Mutations in a minibinder modelled against a DUF4154 domain-containing protein

The target was a DUF4154 domain-containing protein from Chromatiaceae.

Target sequence: MFDAPTRGRIGRALWLALCLTCVALPGTAGESADLTRGLKVAYLYNFTRFVEWPRQAAEVPFVIAVIGDDPLAAALRQLEREGRRVGAAPIRIVQADAVAQIGDARILFVGTAAAARLPAILEAVADRPVLLVGDSPGFVGHGVAINFFLKPDILGEGERLRFAIDPRALQGRGLKVSSRLYDVAELVR

Starting binder sequence: QKKFAKELLSEFMKRMKKKNKKKGKGLNSMEMLKSFQDYLSYLIKKKKKKNGGDGKIDKEDFFALISAFIDEFDKMDKEDEERKKQ

Predicted structure:
Amino acid sequence: MFDAPTRGRIGRALWLALCLTCVALPGTAGESADLTRGLKVAYLYNFTRFVEWPRQAAEVPFVIAVIGDDPLAAALRQLEREGRRVGAAPIRIVQADAVAQIGDARILFVGTAAAARLPAILEAVADRPVLLVGDSPGFVGHGVAINFFLKPDILGEGERLRFAIDPRALQGRGLKVSSRLYDVAELVR
Amino acid sequence: QKKFAKELLSEFMKRMKKKNKKKGKGLNSMEMLKSFQDYLSYLIKKKKKKNGGDGKIDKEDFFALISAFIDEFDKMDKEDEERKKQ
């Protein structure tokens, strides 16, 4: 009776070769992540047109802070380099390791690497005029005002970046949100 | 590829402006961004079929595309502000 290890070794060798071939094409998955990240930059910038923060001095920068998503923070710096503004306020990007480092952020993005810290982050920014944004499953309904997600196309032709908005998470923060933003968002009940 | 990405956005914007005039409605920048994803996905798929390849958009072309889109958002804000003053 011929032993099974010989036949299994041939199958494993072919499987490993296929894996190495897939790894040798590294741009495919990375490009999809780059596209999604760039769309998040565009969406985050565009939210500033549909959300009104309480008054502050005109010379104060509009700070977008990021915790737990260094690639998104790096991509957002495009806004700084291009001199983008919210009204008269220059945009500044803060890449933070902890919530104590966000300063007077007007937008705080909580990435998946920081998802476990969300309860502590929510406590630290309680009642502050901060728009909390994330992209982790389960953030919706747990205090995050806007949460990105990918929605499959009906025809199965890829994925579209969408966002959910939770009006309860905005209560007590002094933020006014345009109805036109709600028209585009997936509303959380 | 930077030139190609800018040409794609320019063509998309022409179509959206024509659509807005016919409807008599203003299309907000959030709706434009949503619609652009569908257009971009379609063009990537079409390029894939023509080239027989992977339909890649270069990273630099994509950043240029996002920058051009943000320019268009800023332009729409200026037009809205001018209408309010009149």

All structures and effects on binding were predicted by computation, and none was measured experimentally.

The starting binder served as the initial reference. The first mutant carried Ser67Asn in helix 3, where the serine had hydrogen-bonded to target Glu82 and Arg84. Predicted binding was essentially unchanged, and the reference was kept. Asparagine rested against Glu82 and retained only the backbone bond to Arg84, suggesting that the serine's side-chain bonds contributed little.

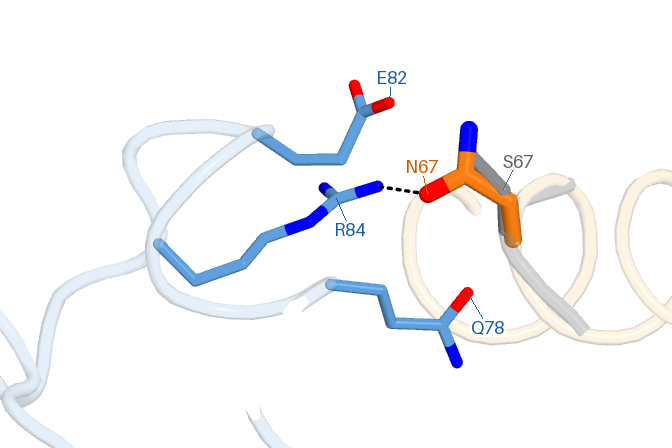
Ser67Asn with target Gln78, Glu82 and Arg84, showing the old side chain in gray, the new one in orange and target residues in blue. Throughout, dashed lines are the polar contacts of just the one model drawn; a bond that most other predictions lack is treated as absent in the text.

Glu31Ser in binder helix 2 was paired with the loop mutation Ile57Leu. The glutamate had grazed target Val184, and the isoleucine had made no persistent contact. This mutant ranked level with the reference and was set aside. Both replacements stayed just as peripheral, which probably explains the indifference.

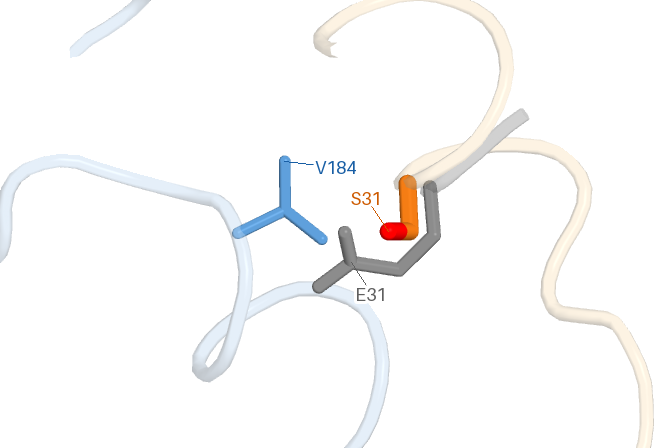
Glu31Ser beside target Val184.

Ile70Leu altered a helix 3 residue lying against target Tyr45 and Arg84. The modelled interaction got stronger, and this mutant became the reference. Leucine kept both partners and also reached target Ala42. Because it branches farther from the backbone than isoleucine, it may have filled this largely nonpolar space better; it is also generally more comfortable in a helix.

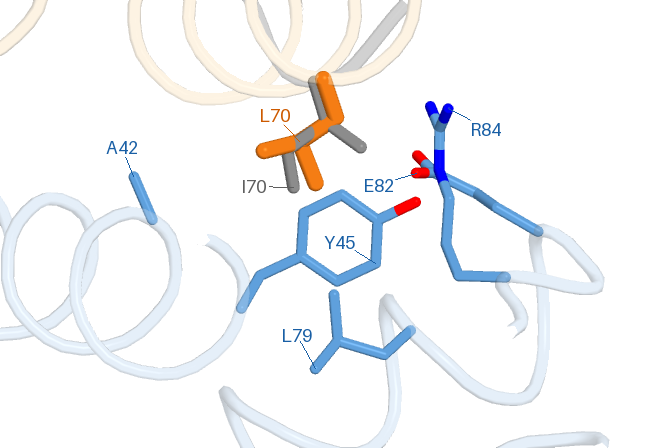
Ile70Leu among target Ala42, Tyr45, Leu79, Glu82 and Arg84.

Lys49Glu reversed the charge of a helix 2 residue with no lasting target contact. The model registered neither gain nor loss, so the lysine stayed. Glutamate likewise found no partner, consistent with a position outside the interface. Elsewhere, binder Lys59 lost a salt bridge to target Asp34 without evident cost.

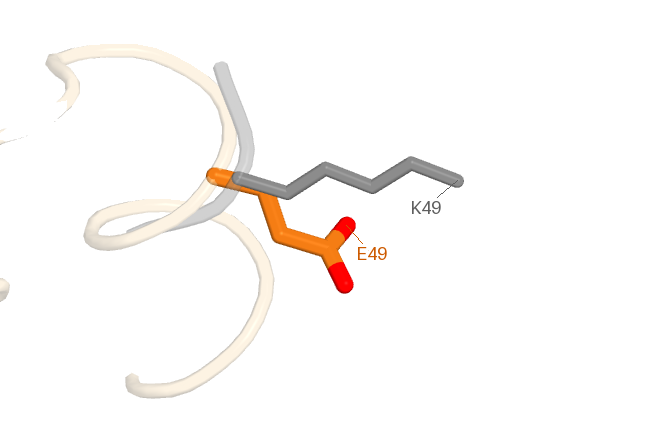
Lys49Glu, with the old binder superimposed on the new pose and no target residue near enough to draw.

Ser41Ile and Ile44Arg were introduced together in helix 2. The serine had hydrogen-bonded to target Arg160, while the isoleucine had no stable partner. Predicted affinity held steady, and neither mutation was adopted. Ile41 leaned on Arg160, and Arg44 remained unengaged. Nonpolar contact may simply have compensated for the missing hydrogen bond.

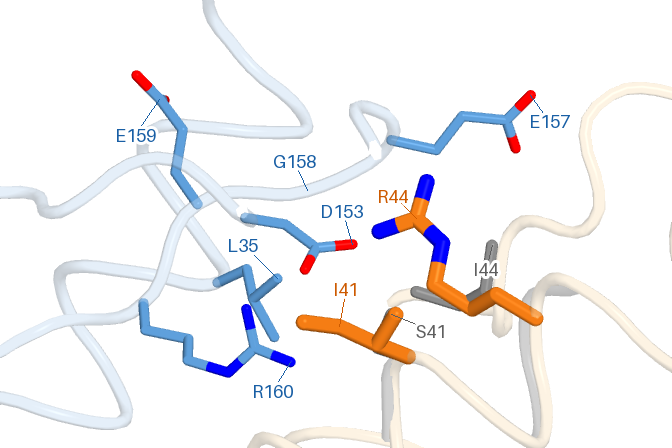
Ser41Ile and Ile44Arg with target Leu35, Asp153, Glu157, Gly158, Glu159 and Arg160.

Phe62Tyr and Leu70Tyr both fell in helix 3. The phenylalanine had covered target Leu35, Gly38 and Leu39, and the leucine had touched target Ala42, Tyr45 and Arg84. The pair was expected to reduce affinity and was discarded. Tyr62 held only Leu35, and neighbouring binder Phe63 left Gly38, whereas Tyr70 kept the leucine's partners and added target Leu79. Bulkier side chains with polar hydroxyls may have prevented close seating on these mostly nonpolar surfaces, although neither mutation could be blamed individually.

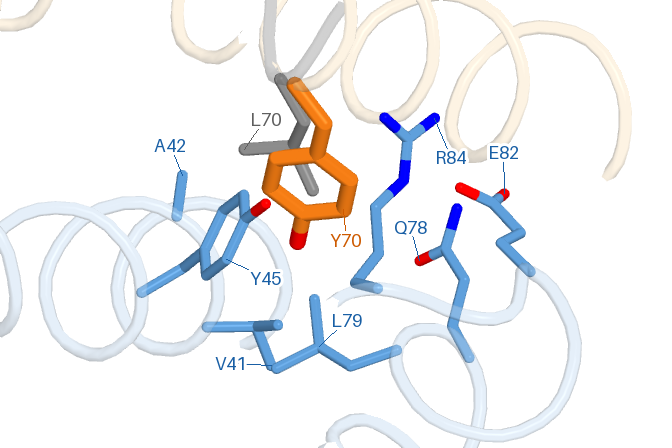
Leu70Tyr among target Val41, Ala42, Tyr45, Gln78, Leu79, Glu82 and Arg84.

Another mutant combined Ser41Ile with Phe62Ile, replacing the serine bonded to target Arg160 and the ring over target Leu35, Gly38 and Leu39. It ranked better, and both mutations entered the reference. Ile41 again lay along Arg160, while Ile62 contacted target Asp34 and Leu35. Binder Leu40 now met Leu35, and binder Phe63 reached target Ala75 and Gln78, although several other contacts lapsed. A smaller nonpolar residue at 62 may have let its neighbours settle closer. The earlier neutral mutant containing Ser41Ile pointed toward Phe62Ile as the source of the gain, but neither was tested alone.

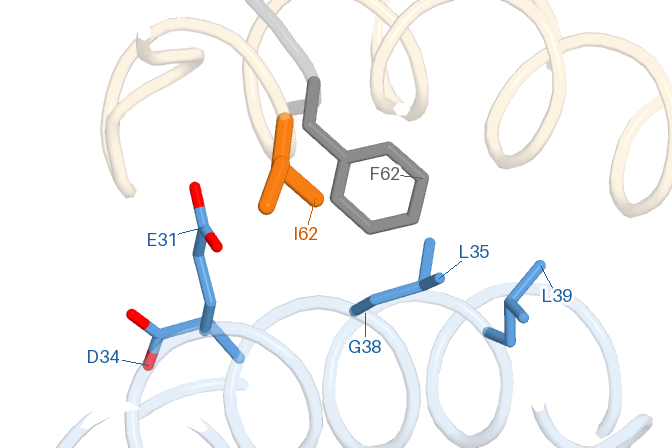
Phe62Ile with target Glu31, Asp34, Leu35, Gly38 and Leu39.

Asp74Met replaced a helix 3 residue that had formed salt bridges with target Arg49 and Arg84 and had both touched and hydrogen-bonded to target Tyr45. By the model, this mutant was less likely to bind, and the aspartate was retained. Methionine preserved only the packing against Tyr45, and binder Leu70 lost a backbone hydrogen bond to Arg84. The likely cause was that an uncharged side chain could not replace a carboxylate linking the arginines and the tyrosine.

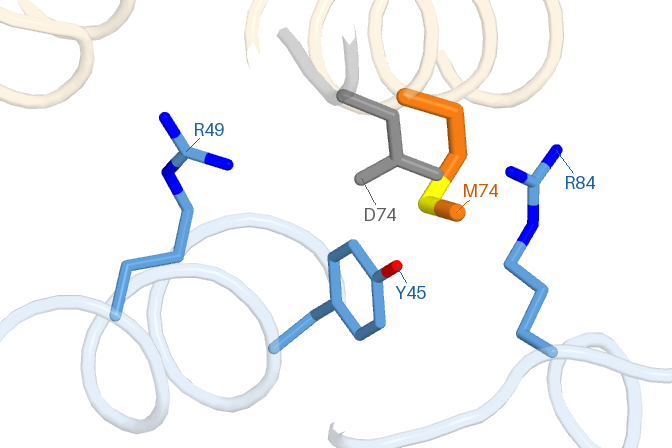
Asp74Met with target Tyr45, Arg49 and Arg84.

Lys34Leu in helix 2 was combined with Asp77Ala in helix 3. The lysine had touched target Val184 while sitting near the like charge of target Arg162, and the aspartate had paired with target Arg49. No appreciable change in affinity was predicted, and the reference stood. Leu34 kept the Val184 contact without the repulsion, and Ala77 touched Arg49 without a salt bridge. The effects could have cancelled, or both could have been small.

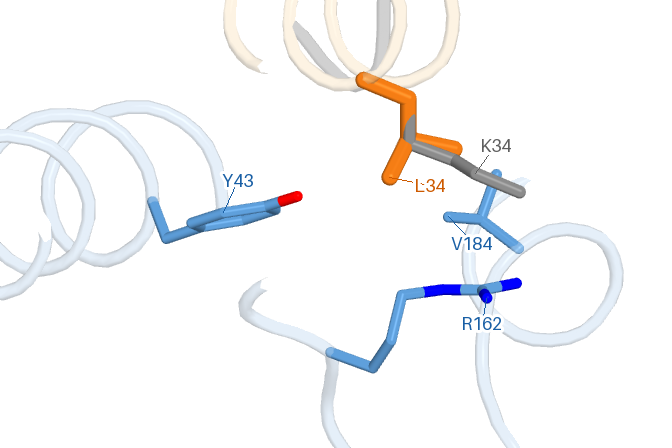
Lys34Leu with target Tyr43, Arg162 and Val184.

Gln37Glu and Asp38Glu changed adjacent residues of helix 2. The glutamine had contacted target Leu39, Arg160 and Leu161, hydrogen-bonding to the Leu161 backbone, and the aspartate had formed a salt bridge with Arg160. The mutant ranked about the same and was not carried forward. Glu37 kept the backbone bond and gained a salt bridge to target Arg162, but lost its packing on Leu161; Glu38 remained paired with Arg160. The cost of stripping water from an added charge may have offset the new attraction.

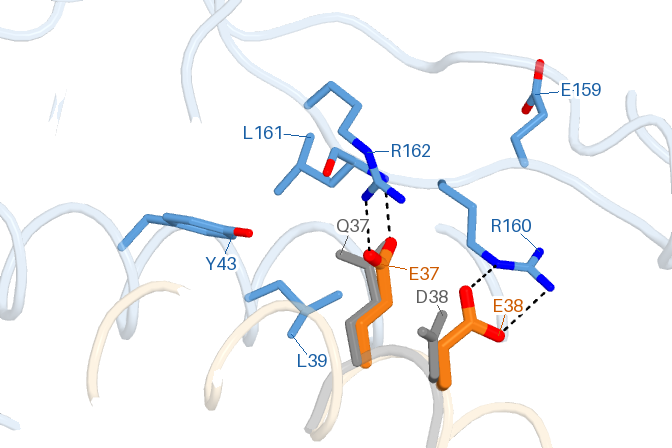
Gln37Glu and Asp38Glu with target Leu39, Tyr43, Glu159, Arg160, Leu161 and Arg162.

The loop mutation Lys56Ile was made alongside Phe73Met in helix 3. The lysine had only brushed target Glu31, whereas the ring had rested on target Tyr45, Asn46 and Arg49. The result was a predicted gain, and this mutant became the reference. Ile56 had no regular target contact, and Met73 only skimmed Asn46 and Arg49. These sparser contacts did not explain the improvement, nor could it be assigned to either mutation.

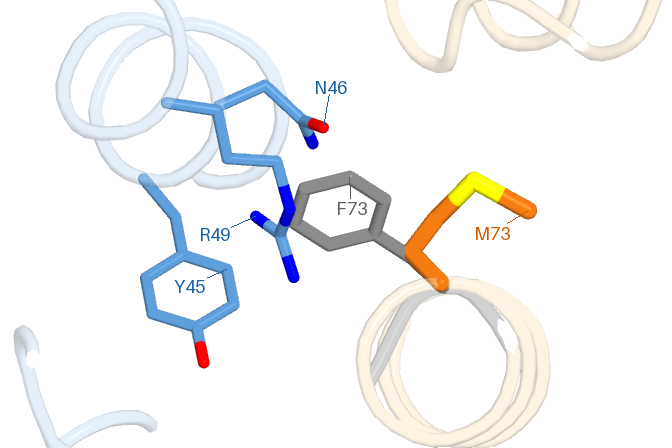
Phe73Met with target Tyr45, Asn46 and Arg49.

Ile44Arg was next paired with Ile57Met. Binder Ile44 had been in marginal contact with target Leu35, and Ile57 had remained clear of the target. The modelled interaction was about as strong as before, leaving the reference in place. Arg44 grazed target Ser32 and Leu35, and Met57 grazed target Glu31, probably too lightly to matter.

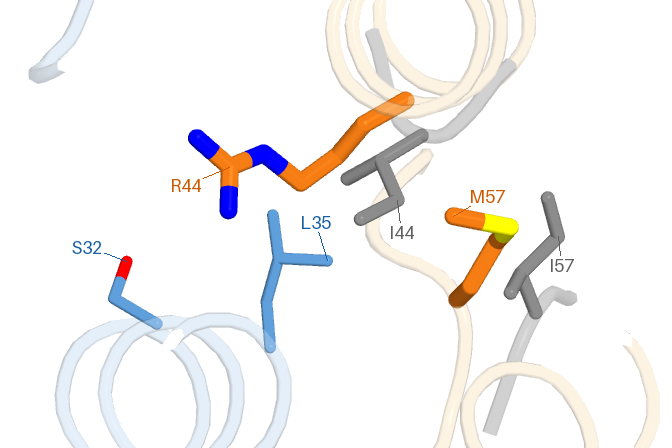
Ile44Arg and Ile57Met with target Ser32 and Leu35.

Asp38Glu and Asp71Ser altered aspartates in helices 2 and 3 that had formed salt bridges with target Arg160 and Arg84, respectively. This mutant was about as likely to bind as the reference, by the model, and was not kept. Glu38 maintained its bridge but approached the like charge of target Asp153, while Ser71 hydrogen-bonded to Arg84. A neutral polar group apparently sufficed at 71, perhaps because binder Asp74 already supplied Arg84 with a countercharge.

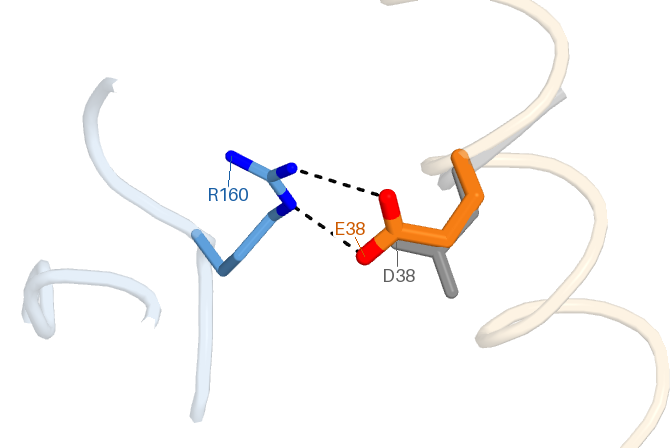
Asp38Glu beside target Arg160.

Lys34Leu was then combined with Asp71Ser, removing the lysine near target Val184 and Arg162 and the aspartate paired with target Arg84. Again the ranking barely moved, and the reference was retained. Leu34 touched Val184, and Ser71 hydrogen-bonded to Arg84. As neither mutant carrying Leu34 gave a predicted gain, the repulsion from Arg162 was probably a minor liability.

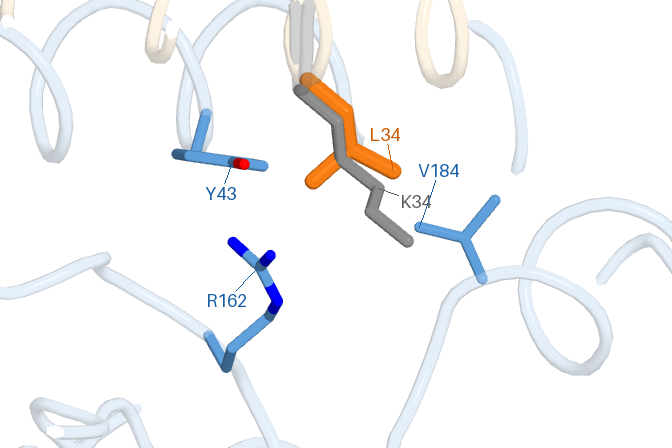
Lys34Leu near target Tyr43, Arg162 and Val184.

Phe63Ser removed a helix 3 ring that had lain against target Gly38 and Ala75. Affinity was expected to remain similar, and the mutation was not adopted. Serine made only glancing contact with target Gln78, so the ring's packing apparently contributed little in this background.

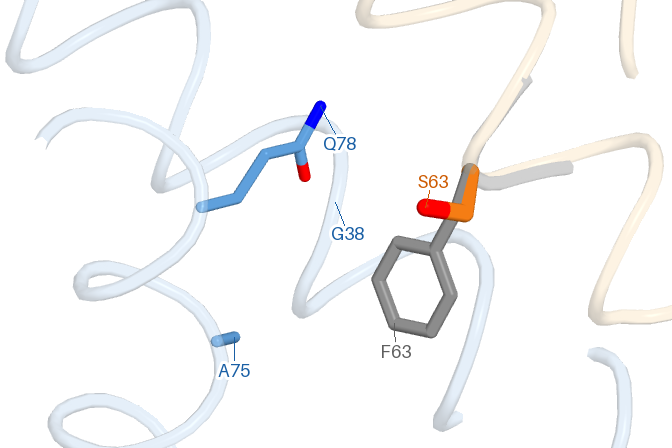
Phe63Ser with target Gly38, Ala75 and Gln78.

The best design overall carried Ser41Ile, Lys56Ile, Phe62Ile, Leu70 in place of Ile70, and Phe73Met. It ranked far better than the starting binder, and its interface was predicted with confidence.

Best binder sequence: QKKFAKELLSEFMKRMKKKNKKKGKGLNSMEMLKSFQDYLIYLIKKKKKKNGGDGIIDKEDIFALISAFLDEMDKMDKEDEERKKQ

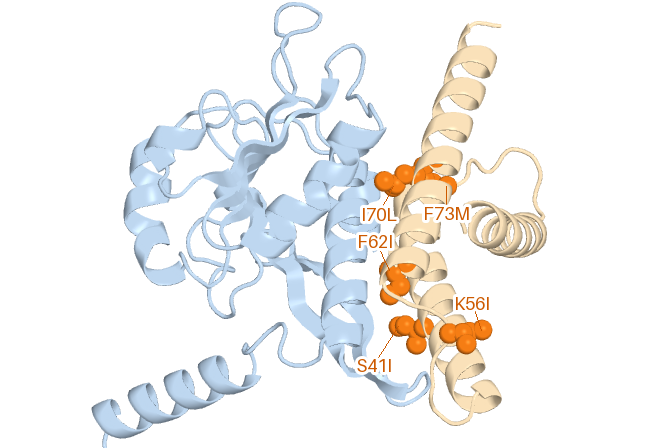
The final complex, with the target in pale blue, the binder in pale orange and side chains differing from the start as orange spheres.

Taken together, the predictions favored a binder that laid medium-sized aliphatic side chains on the target helices and placed an acid by the neighbouring arginines. The clearest evidence supported binder Leu70 against target Ala42, Tyr45 and Arg84, and binder Asp74 linking target Tyr45, Arg49 and Arg84. Binder Ile62 on target Leu35 and Ile41 on target Arg160 were favored as a pair, as were binder Ile56 and Met73, for unclear reasons.

Binder Met30, nestled among target Tyr43, Asn46, Phe47, Phe50, Phe163, Leu181 and Val184, also carried the modelled interface, as did the nonpolar binder residues Leu33 and Ile66 over target Ala42, but these were never varied. Either amide or acid at binder position 37 bonded to the target Leu161 backbone, and either acid at 38 paired with target Arg160. Binder positions 31, 34, 44, 49, 57, 63, 67, 71 and 77 tolerated the replacements tried, and an extra salt bridge or relief of a like-charge contact brought no clear benefit. The changes to avoid, by the model, were exchanging the carboxylate at 74 for a nonpolar side chain and placing tyrosines at 62 and 70 together.